The starting design is a 94-residue minibinder that lays one of its strands along the edge of a sheet in the target, a ubiquitin-like domain-containing protein from Lactobacillaceae.

Here is the target: MIVEERWIRLELIYQKQSLDLKIRRQMTVAQLDQRLKPLLRQQFGIQTAFQLRLWQRSQKFEGSIGDLAIGDGERLIVELVAN

And here is the starting binder: MKKERKFKIKIVKRIELEDGSVLFVYEVEMENGKRIRILVLLSEDGDLIPVYQSLDGNKRVSEKDKDKFDDFIDELEKEYKKVLEERRRRRRRR

Structure prediction before any mutation:
Amino acid sequence: MIVEERWIRLELIYQKQSLDLKIRRQMTVAQLDQRLKPLLRQQFGIQTAFQLRLWQRSQKFEGSIGDLAIGDGERLIVELVAN
Amino acid sequence: MKKERKFKIKIVKRIELEDGSVLFVYEVEMENGKRIRILVLLSEDGDLIPVYQSLDGNKRVSEKDKDKFDDFIDELEKEYKKVLEERRRRRRRR
């Protein structure tokens, strides 16, 4: 099976900074969160819990990325989670 | 066969992160002189996340340019999974 179209291209936004990401559609949001932790610490200094939210959409960013009704160029907002 | 190099990729840094993942930093010079930094986050379970940054200020990397790197990313994933497996075998147990 050819999976060349199995990537989705997302923009990750934190405050006024952004990163262009390429994610395999089979990745879950939970996996993405775990993998992004050290990256966001390295790039943005984020050391607390965070969550990802789709910009300007009420749809929750959860489950398998490939099952979400989102396309290339979607924006994800990094929100720090207050305890 | 893909020996056509429309761009040059050089590794400039390798960063081991606290959770055991590795962040590879590459610099790319495109044929038109554009410079792109590719960060490749590779987890210990072999998944990777490419991250693209333009080195031309606050410009973004075009989708066309990102597409040019798909084969490189696939090869890197395969090579790094082998490295991780080798390190685990050697480091441990006789």
């Amino acid at each position: 099976m050819i999976v060349e179209e199995r990537w989705i291209r997302l923009e990750l936004i934190y405050q006024k900074q952004s990163l262009d990401l390429k994610i395999r559609r089979q990745m879950t949001v939970a996996q993405l969160d775990q993998r992004l932790k050290p990256l966001l610490r390295q790039q943005f200094g984020i050391q607390t819990a965070f969550q990802l939210r789709l910009w300007q959409r009420s749809q929750k960013f959860e489950g398998s990325i490939g099952d979400l009704a989102i396309g290339d160029g979607e924006r994800l907002i990094v929100e720090l989670v207050a305890n | 066969m893909k020996k056509e190099r429309k761009f040059k990729i050089k590794i400039v840094k390798r960063i081991e992160l606290e959770d055991g993942s590795v962040l590879f930093v590459y610099e790319v010079e495109m044929e038109n002189g554009k410079r792109i930094r590719i960060l490749v986050l590779l987890s210990e379970d072999g998944d990777l996340i490419p991250v693209y940054q333009s080195l031309d200020g606050n410009k973004r990397v075009s989708e066309k340019d990102k597409d040019k790197f798909d084969d490189f990313i696939d090869e890197l994933e395969k090579e790094y999974k082998k490295v991780l497996e080798e390190r685990r075998r050697r480091r441990r147990r006789r």

All the interfaces we will see are generated by computer, and the effects on binding are predicted from them, not measured.

In the middle, binder P50 and Y52 make backbone hydrogen bonds with target K22 and D20, while binder I49 rests against target I23, M27 and R35. On one side, the binder's sheet and loops meet the helical stretch from target R35 to Q43. On the other, the binder's helix crosses target W7 and forms salt bridges with the charged residues nearby. This is our first working design, meaning the best so far, on which each new design is built and against which it is judged.

We begin with L41E and Y52M. Binder L41 leans on target R35, and the Y52 ring covers target D20 and K22. Predicted affinity falls, so neither substitution stays. The glutamate pairs with R35, but binder D45 loses its own bridge to that arginine, so one charge pair may simply replace another. The methionine keeps the backbone bond and still touches K22. Either substitution could carry the cost.

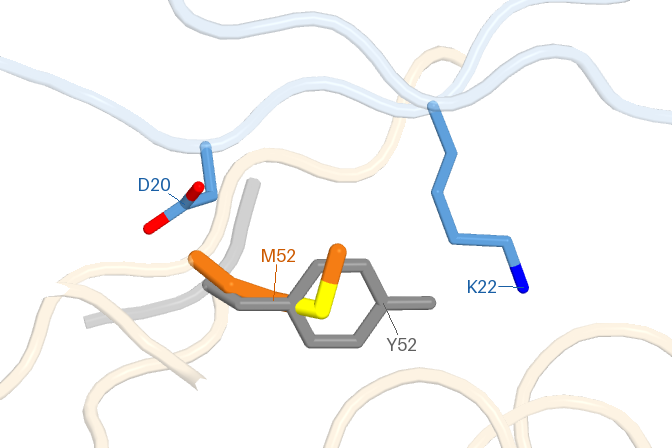
Y52M beside target D20 and K22, with the old side chain gray, the new one orange and target residues blue. Each close-up shows one of several predicted models, with close polar atoms joined by dashes; the text counts only contacts that most of the models share.

Now take L17W with Q53I. Binder L17 sits against target P38, and Q53 hydrogen-bonds to target Q43. The ranking hardly moves, and we keep the starting design. Tryptophan reaches the same proline, while isoleucine exchanges the hydrogen bond for contact with target L19, perhaps an even trade. Binder E18 also lets go of target R41.

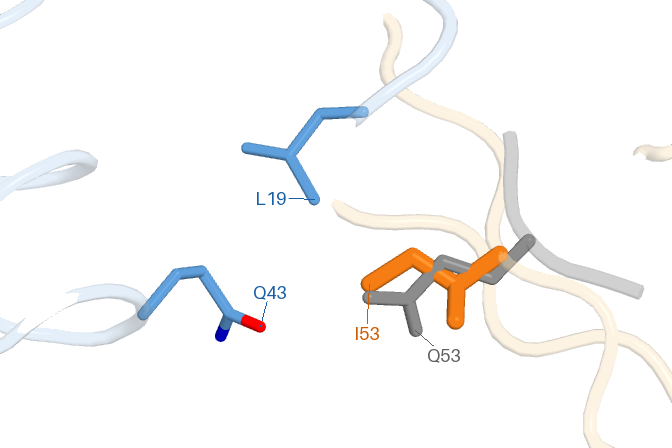
Q53I with target L19 and Q43.

The next design combines L17I, at the contact with target P38, and L48V, where the leucine only grazes target W7. Predicted affinity is about level, and the working design stands. Isoleucine still meets P38 and valine stays at the fringe, so these similar hydrophobic side chains probably do similar jobs.

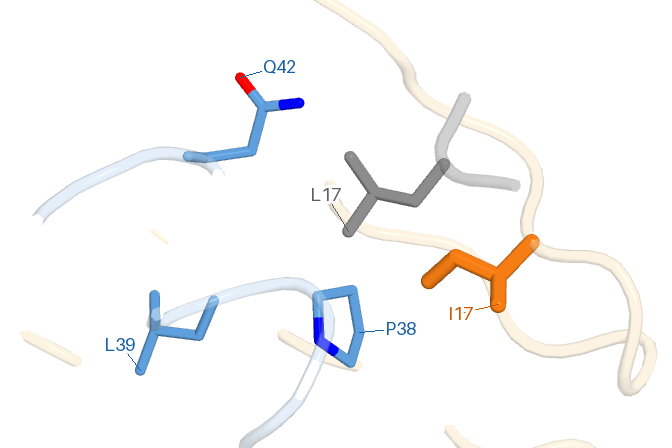
L17I near target P38, L39 and Q42.

What about I49Y with E77D? Binder I49 nestles among target I23, M27 and R35, and E77 forms a salt bridge with target R24. This design ranks far lower and is dropped, with no reliable placement on the target. Tyrosine may be too bulky for that central site, and aspartate may fall short of R24, but we have no dependable contacts to check either idea.

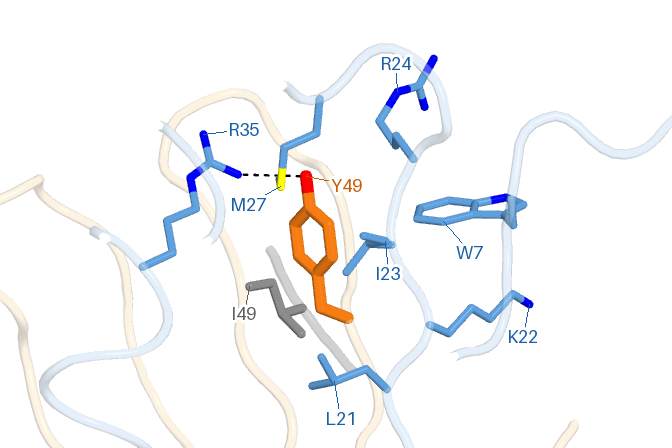
I49Y amid target residues including I23, M27 and R35.

Then come L17F, Q53K, R60K and K68D. Binder L17 touches target P38, Q53 bonds to target Q43, R60 bridges target E11 and D20, and K68 has no regular partner. The design ranks about the same and is not adopted. Phenylalanine adds contact with target Q42, while binder K53 loses the hydrogen bond, K60 holds only E11, and D68 stays unengaged. Small gains and losses may cancel.

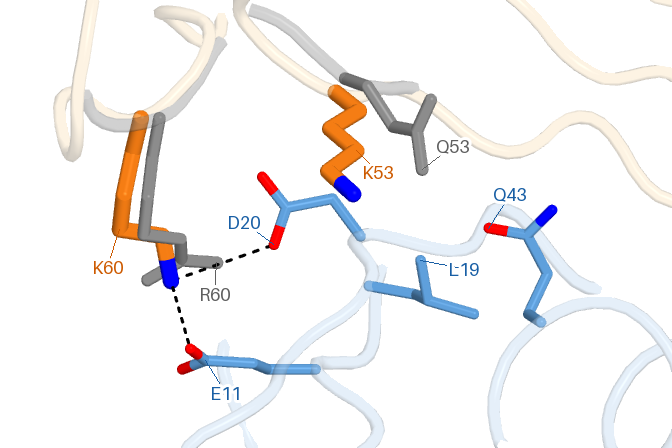
R60K and Q53K with target E11, L19, D20 and Q43.

Consider L39P and D47N. The binder's L39 brushes target Q43, and its D47 lies against target R35 in a salt bridge. There is little change in predicted affinity, so we stay where we are. Proline makes no lasting contact, and asparagine remains against R35 without the charge. That particular salt bridge seems dispensable here.

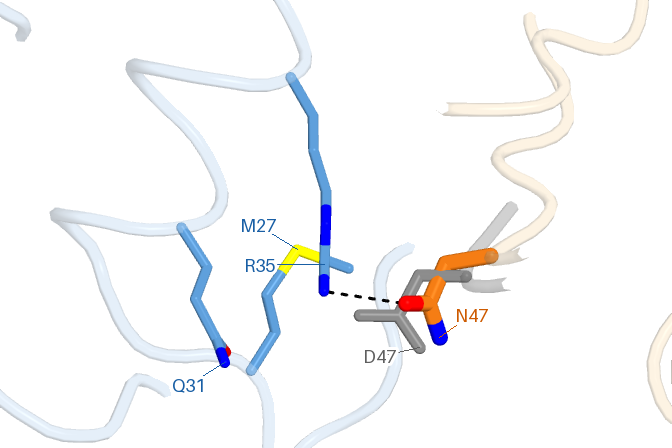
D47N beside target M27, Q31 and R35.

E18K and D70E alter two salt bridges, from binder E18 to target R41 and from binder D70 to target K22. The pair ranks lower and is set aside. The lysine finds no partner, and the longer acid switches to target R9. We have already seen the R41 bridge vanish without a penalty, so the added positive charge or the move away from K22 is a likelier cause.

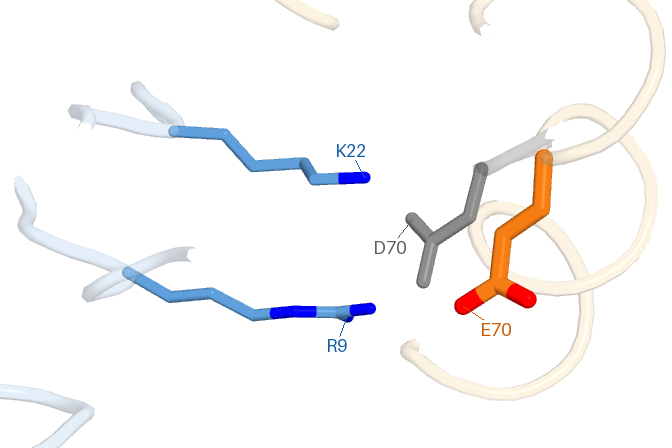
D70E with target R9 and K22.

We turn to D45T and Y52I. Binder D45 pairs with target R35 from a loop, and Y52 lies over target D20 and K22. Predicted affinity rises, and this becomes the working design. Threonine hydrogen-bonds to R35, isoleucine keeps the backbone bond to D20 without the ring's packing, and binder D47 gains contact with target M27. Isoleucine branches close to the backbone and favors strands, which may steady the pairing, though we cannot divide the credit between the substitutions.

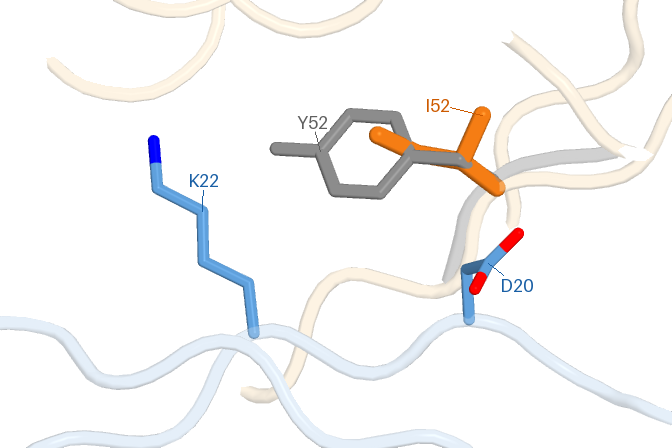
Y52I beside target D20 and K22.

With T45 and I52 in place, we try L41M and I73R. Binder L41 rests on target R35, while I73 skims target W7 and K22. Predicted affinity falls sharply, no trustworthy complex emerges, and both are discarded. One possibility is that arginine is unwelcome so near the positive charges of target K22 and R24.

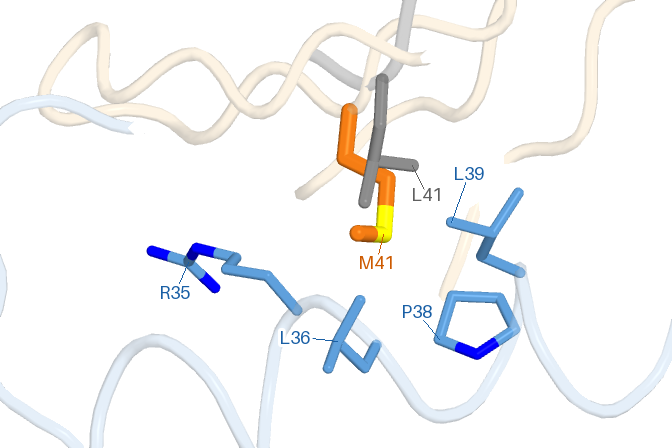
L41M near target R35, L36, P38 and L39.

E63D and K66H both lie in the binder's helix, where E63 pairs with target R9 and K66 with target D20. The result ranks lower, leaving the working design in place. Aspartate still reaches R9. Histidine touches target R9, D20 and K22, but offers D20 a hydrogen bond instead of a salt bridge, and binder D70 loses a bridge to R9. The new contacts may not repay the lost charge pairs.

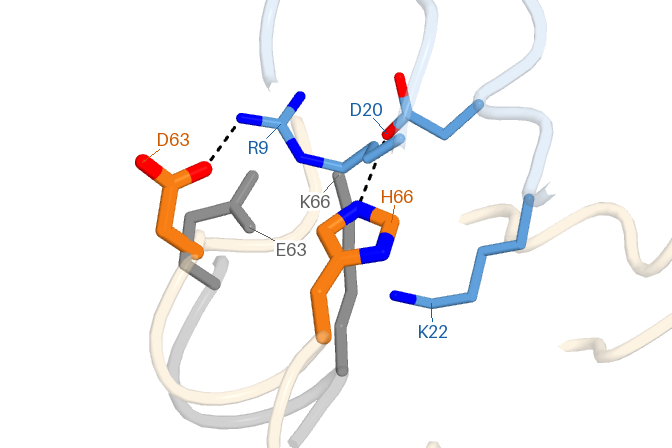
K66H and E63D facing target R9, D20 and K22.

Next we have L39Y, P50E, I52R and E77F. Binder L39 touches target Q43, P50 sits on target W7 and K22, I52 bonds to the backbone of target D20, and E77 meets target W7 and R24. The fall in predicted affinity is large, and nothing is kept. Tyrosine hydrogen-bonds to Q43 and the backbone bonds survive, but binder E50 leaves W7, F77 disengages, and R52 brings positive charge close to K22. Lost packing and repulsion are both plausible causes.

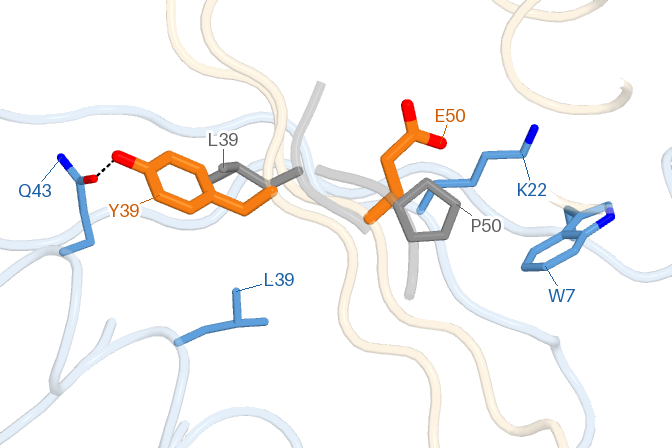
P50E and L39Y with target W7, K22, L39 and Q43.

Another design carries P50I, I52V, R60P and K66F. Binder P50 and I52 pair with the target strand, with P50 also on target W7; R60 bridges target E11 and D20, and K66 shares D20. It ranks lower, so we move on without it. The strands stay paired and phenylalanine meets target K22, but the isoleucine misses W7 and the new proline forms neither salt bridge. Those losses could account for the result.

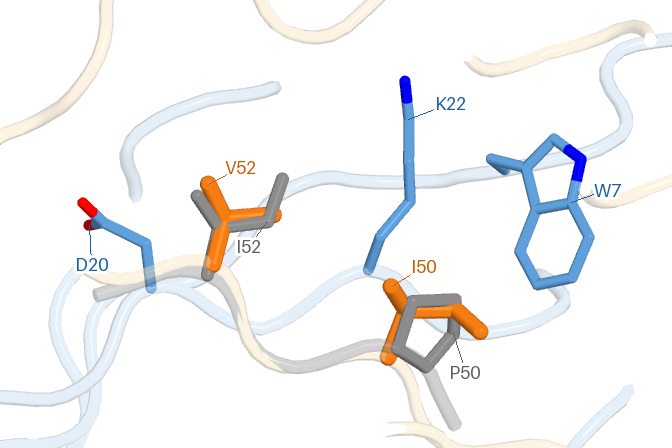
P50I and I52V alongside target W7, D20 and K22.

Suppose we make L17Q, L48W, Q53D and I73D. In the working design, L17 contacts target P38, Q53 rests on target L19, and L48 and I73 lightly touch target W7 and K22. Predicted affinity falls steeply, and the design is rejected. Its position on the target is uncertain, so we can only suspect that polar side chains suit the P38 and W7 surfaces poorly.

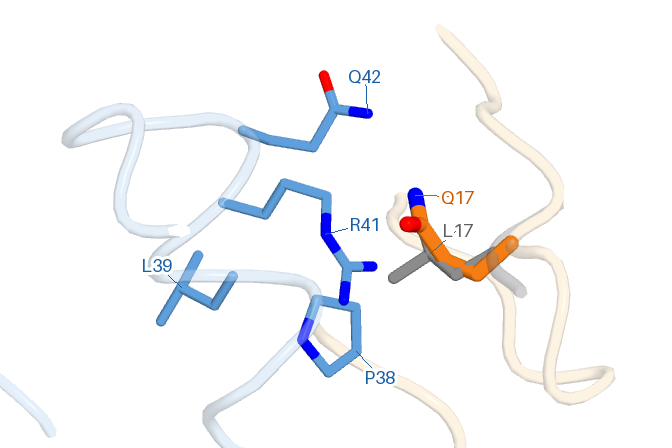
L17Q near target P38, L39, R41 and Q42.

Now for D47S, V51T, K66W and D74E. Binder D47 meets target M27 and R35, V51 lies on target L19 and L21, K66 pairs with target D20, and D74 just reaches target W7. This ranks far below the working design, again without a credible bound arrangement, and goes no further. Threonine would put a hydroxyl against the leucines, which may be costly, but its effect is not isolated.

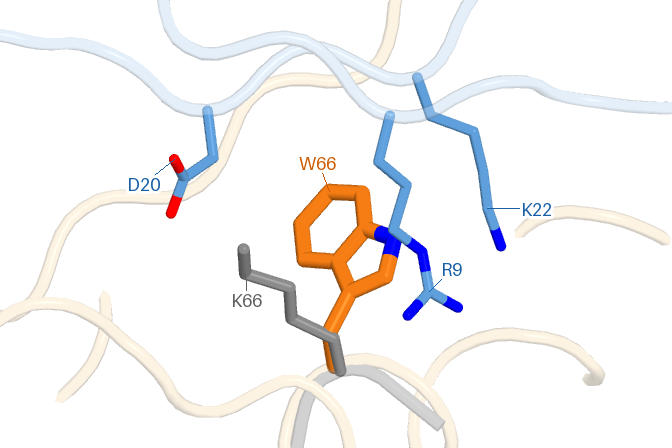
K66W with target R9, D20 and K22.

L39I, E63D, D67E and I73V each preserve chemical character. Binder L39 contacts target Q43, E63 and D67 both pair with target R9, and I73 grazes target W7 and K22. Predicted affinity falls, and the working design holds. The isoleucine adds contact with the target's own L39, and valine only brushes K22, but both acids lose R9. Charge alone seems insufficient when the side chain's reach changes.

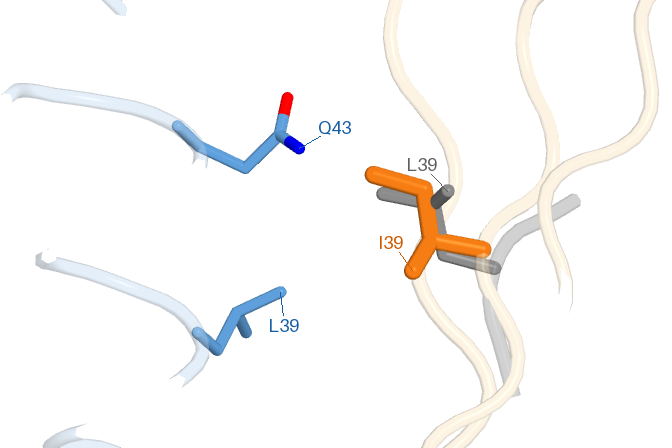
Binder L39I beside target L39 and Q43.

Here are L41Y, D47L, R60K and K66W. Binder L41 and D47 engage target R35, with D47 also on target M27; R60 bridges target E11 and D20, and K66 pairs with D20. The combination ranks much lower and is left behind. Tyrosine shifts to target P38, which binder L17 loses, and leucine touches R35 without balancing its charge. Lysine keeps both bridges, while tryptophan spreads over target R9, D20, L21 and K22. The contacts do not readily explain so large a drop.

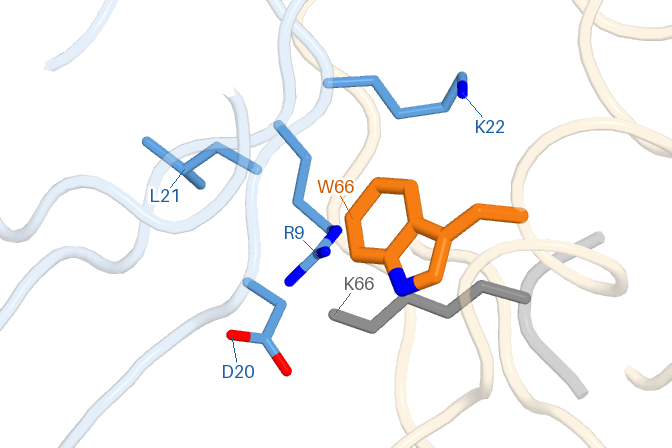
K66W among target R9, D20, L21 and K22.

Then take L41Y, L48M, K66F and I73F. Binder L41 lies on target R35, K66 pairs with target D20, and L48 and I73 make only glancing contact with target W7 and K22. This design ranks higher, and all four substitutions enter the working design. Tyrosine now rests on target L39 and hydrogen-bonds to target Q42 and Q43. Binder M48 and F73 settle against W7, and F66 covers target R9, D20, L21 and K22. Fuller burial of the tryptophan ring is an attractive explanation. Still, L41Y and K66F each appeared in a lower-ranked design, so the credit belongs to the combination.

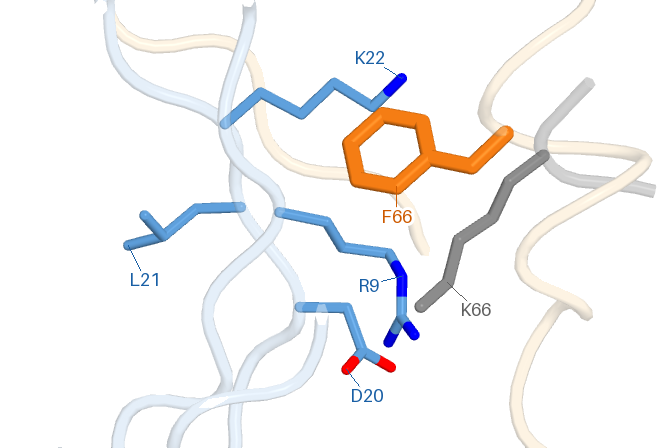
K66F among target R9, D20, L21 and K22.

On that background we try V40N and Q53K. Binder V40 has no persistent contact with the target, and Q53 hydrogen-bonds to target Q43. Predicted affinity falls, and neither is retained. Lysine keeps that bond and asparagine stays out of the interface, so the contacts tell us little. Since Q53K was tolerated in an earlier combination, the asparagine may be unsettling the binder's own strand.

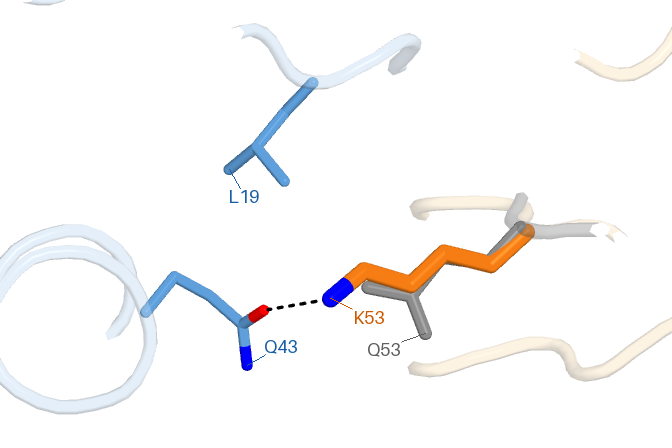
Q53K with target L19 and Q43.

The best design overall therefore carries L41Y, D45T, L48M, Y52I, K66F and I73F. It ranks far higher than the start, and its interface is predicted with confidence.

Its sequence is: MKKERKFKIKIVKRIELEDGSVLFVYEVEMENGKRIRILVYLSETGDMIPVIQSLDGNKRVSEKDFDKFDDFFDELEKEYKKVLEERRRRRRRR

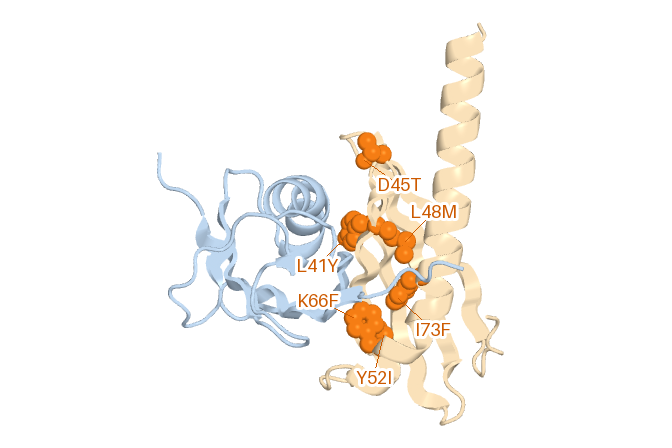
The final complex, with the target pale blue, the binder pale orange and the side chains that differ from the start as orange spheres.

So what does this target want? Substitutions always came in groups, so the preferences at single positions are inferences. At the center, the predictions favor a binder strand paired with the backbone of target D20 and K22, with compact hydrophobic residues at 49 and 51, proline at 50 and isoleucine at 52. Beside it, they favor generous nonpolar cover, with binder M48 and F73 on target W7 and binder F66 across the target's sheet. Toward the target's helix, they favor hydrogen bonds from binder Y41 to target Q42 and Q43, and from binder T45 to target R35. Binder position 17 accepts various hydrophobic side chains against target P38.

Around that core, the predictions favor acids of suitable length at binder 63, 67, 70 and 77, facing target R9, K22 and R24, and a positive residue at binder 60 for target E11 and D20. They disfavor designs that crowd position 49, put a charge at 50, 52 or 73, make the valines at 40 or 51 polar, or give up packing on the target's W7.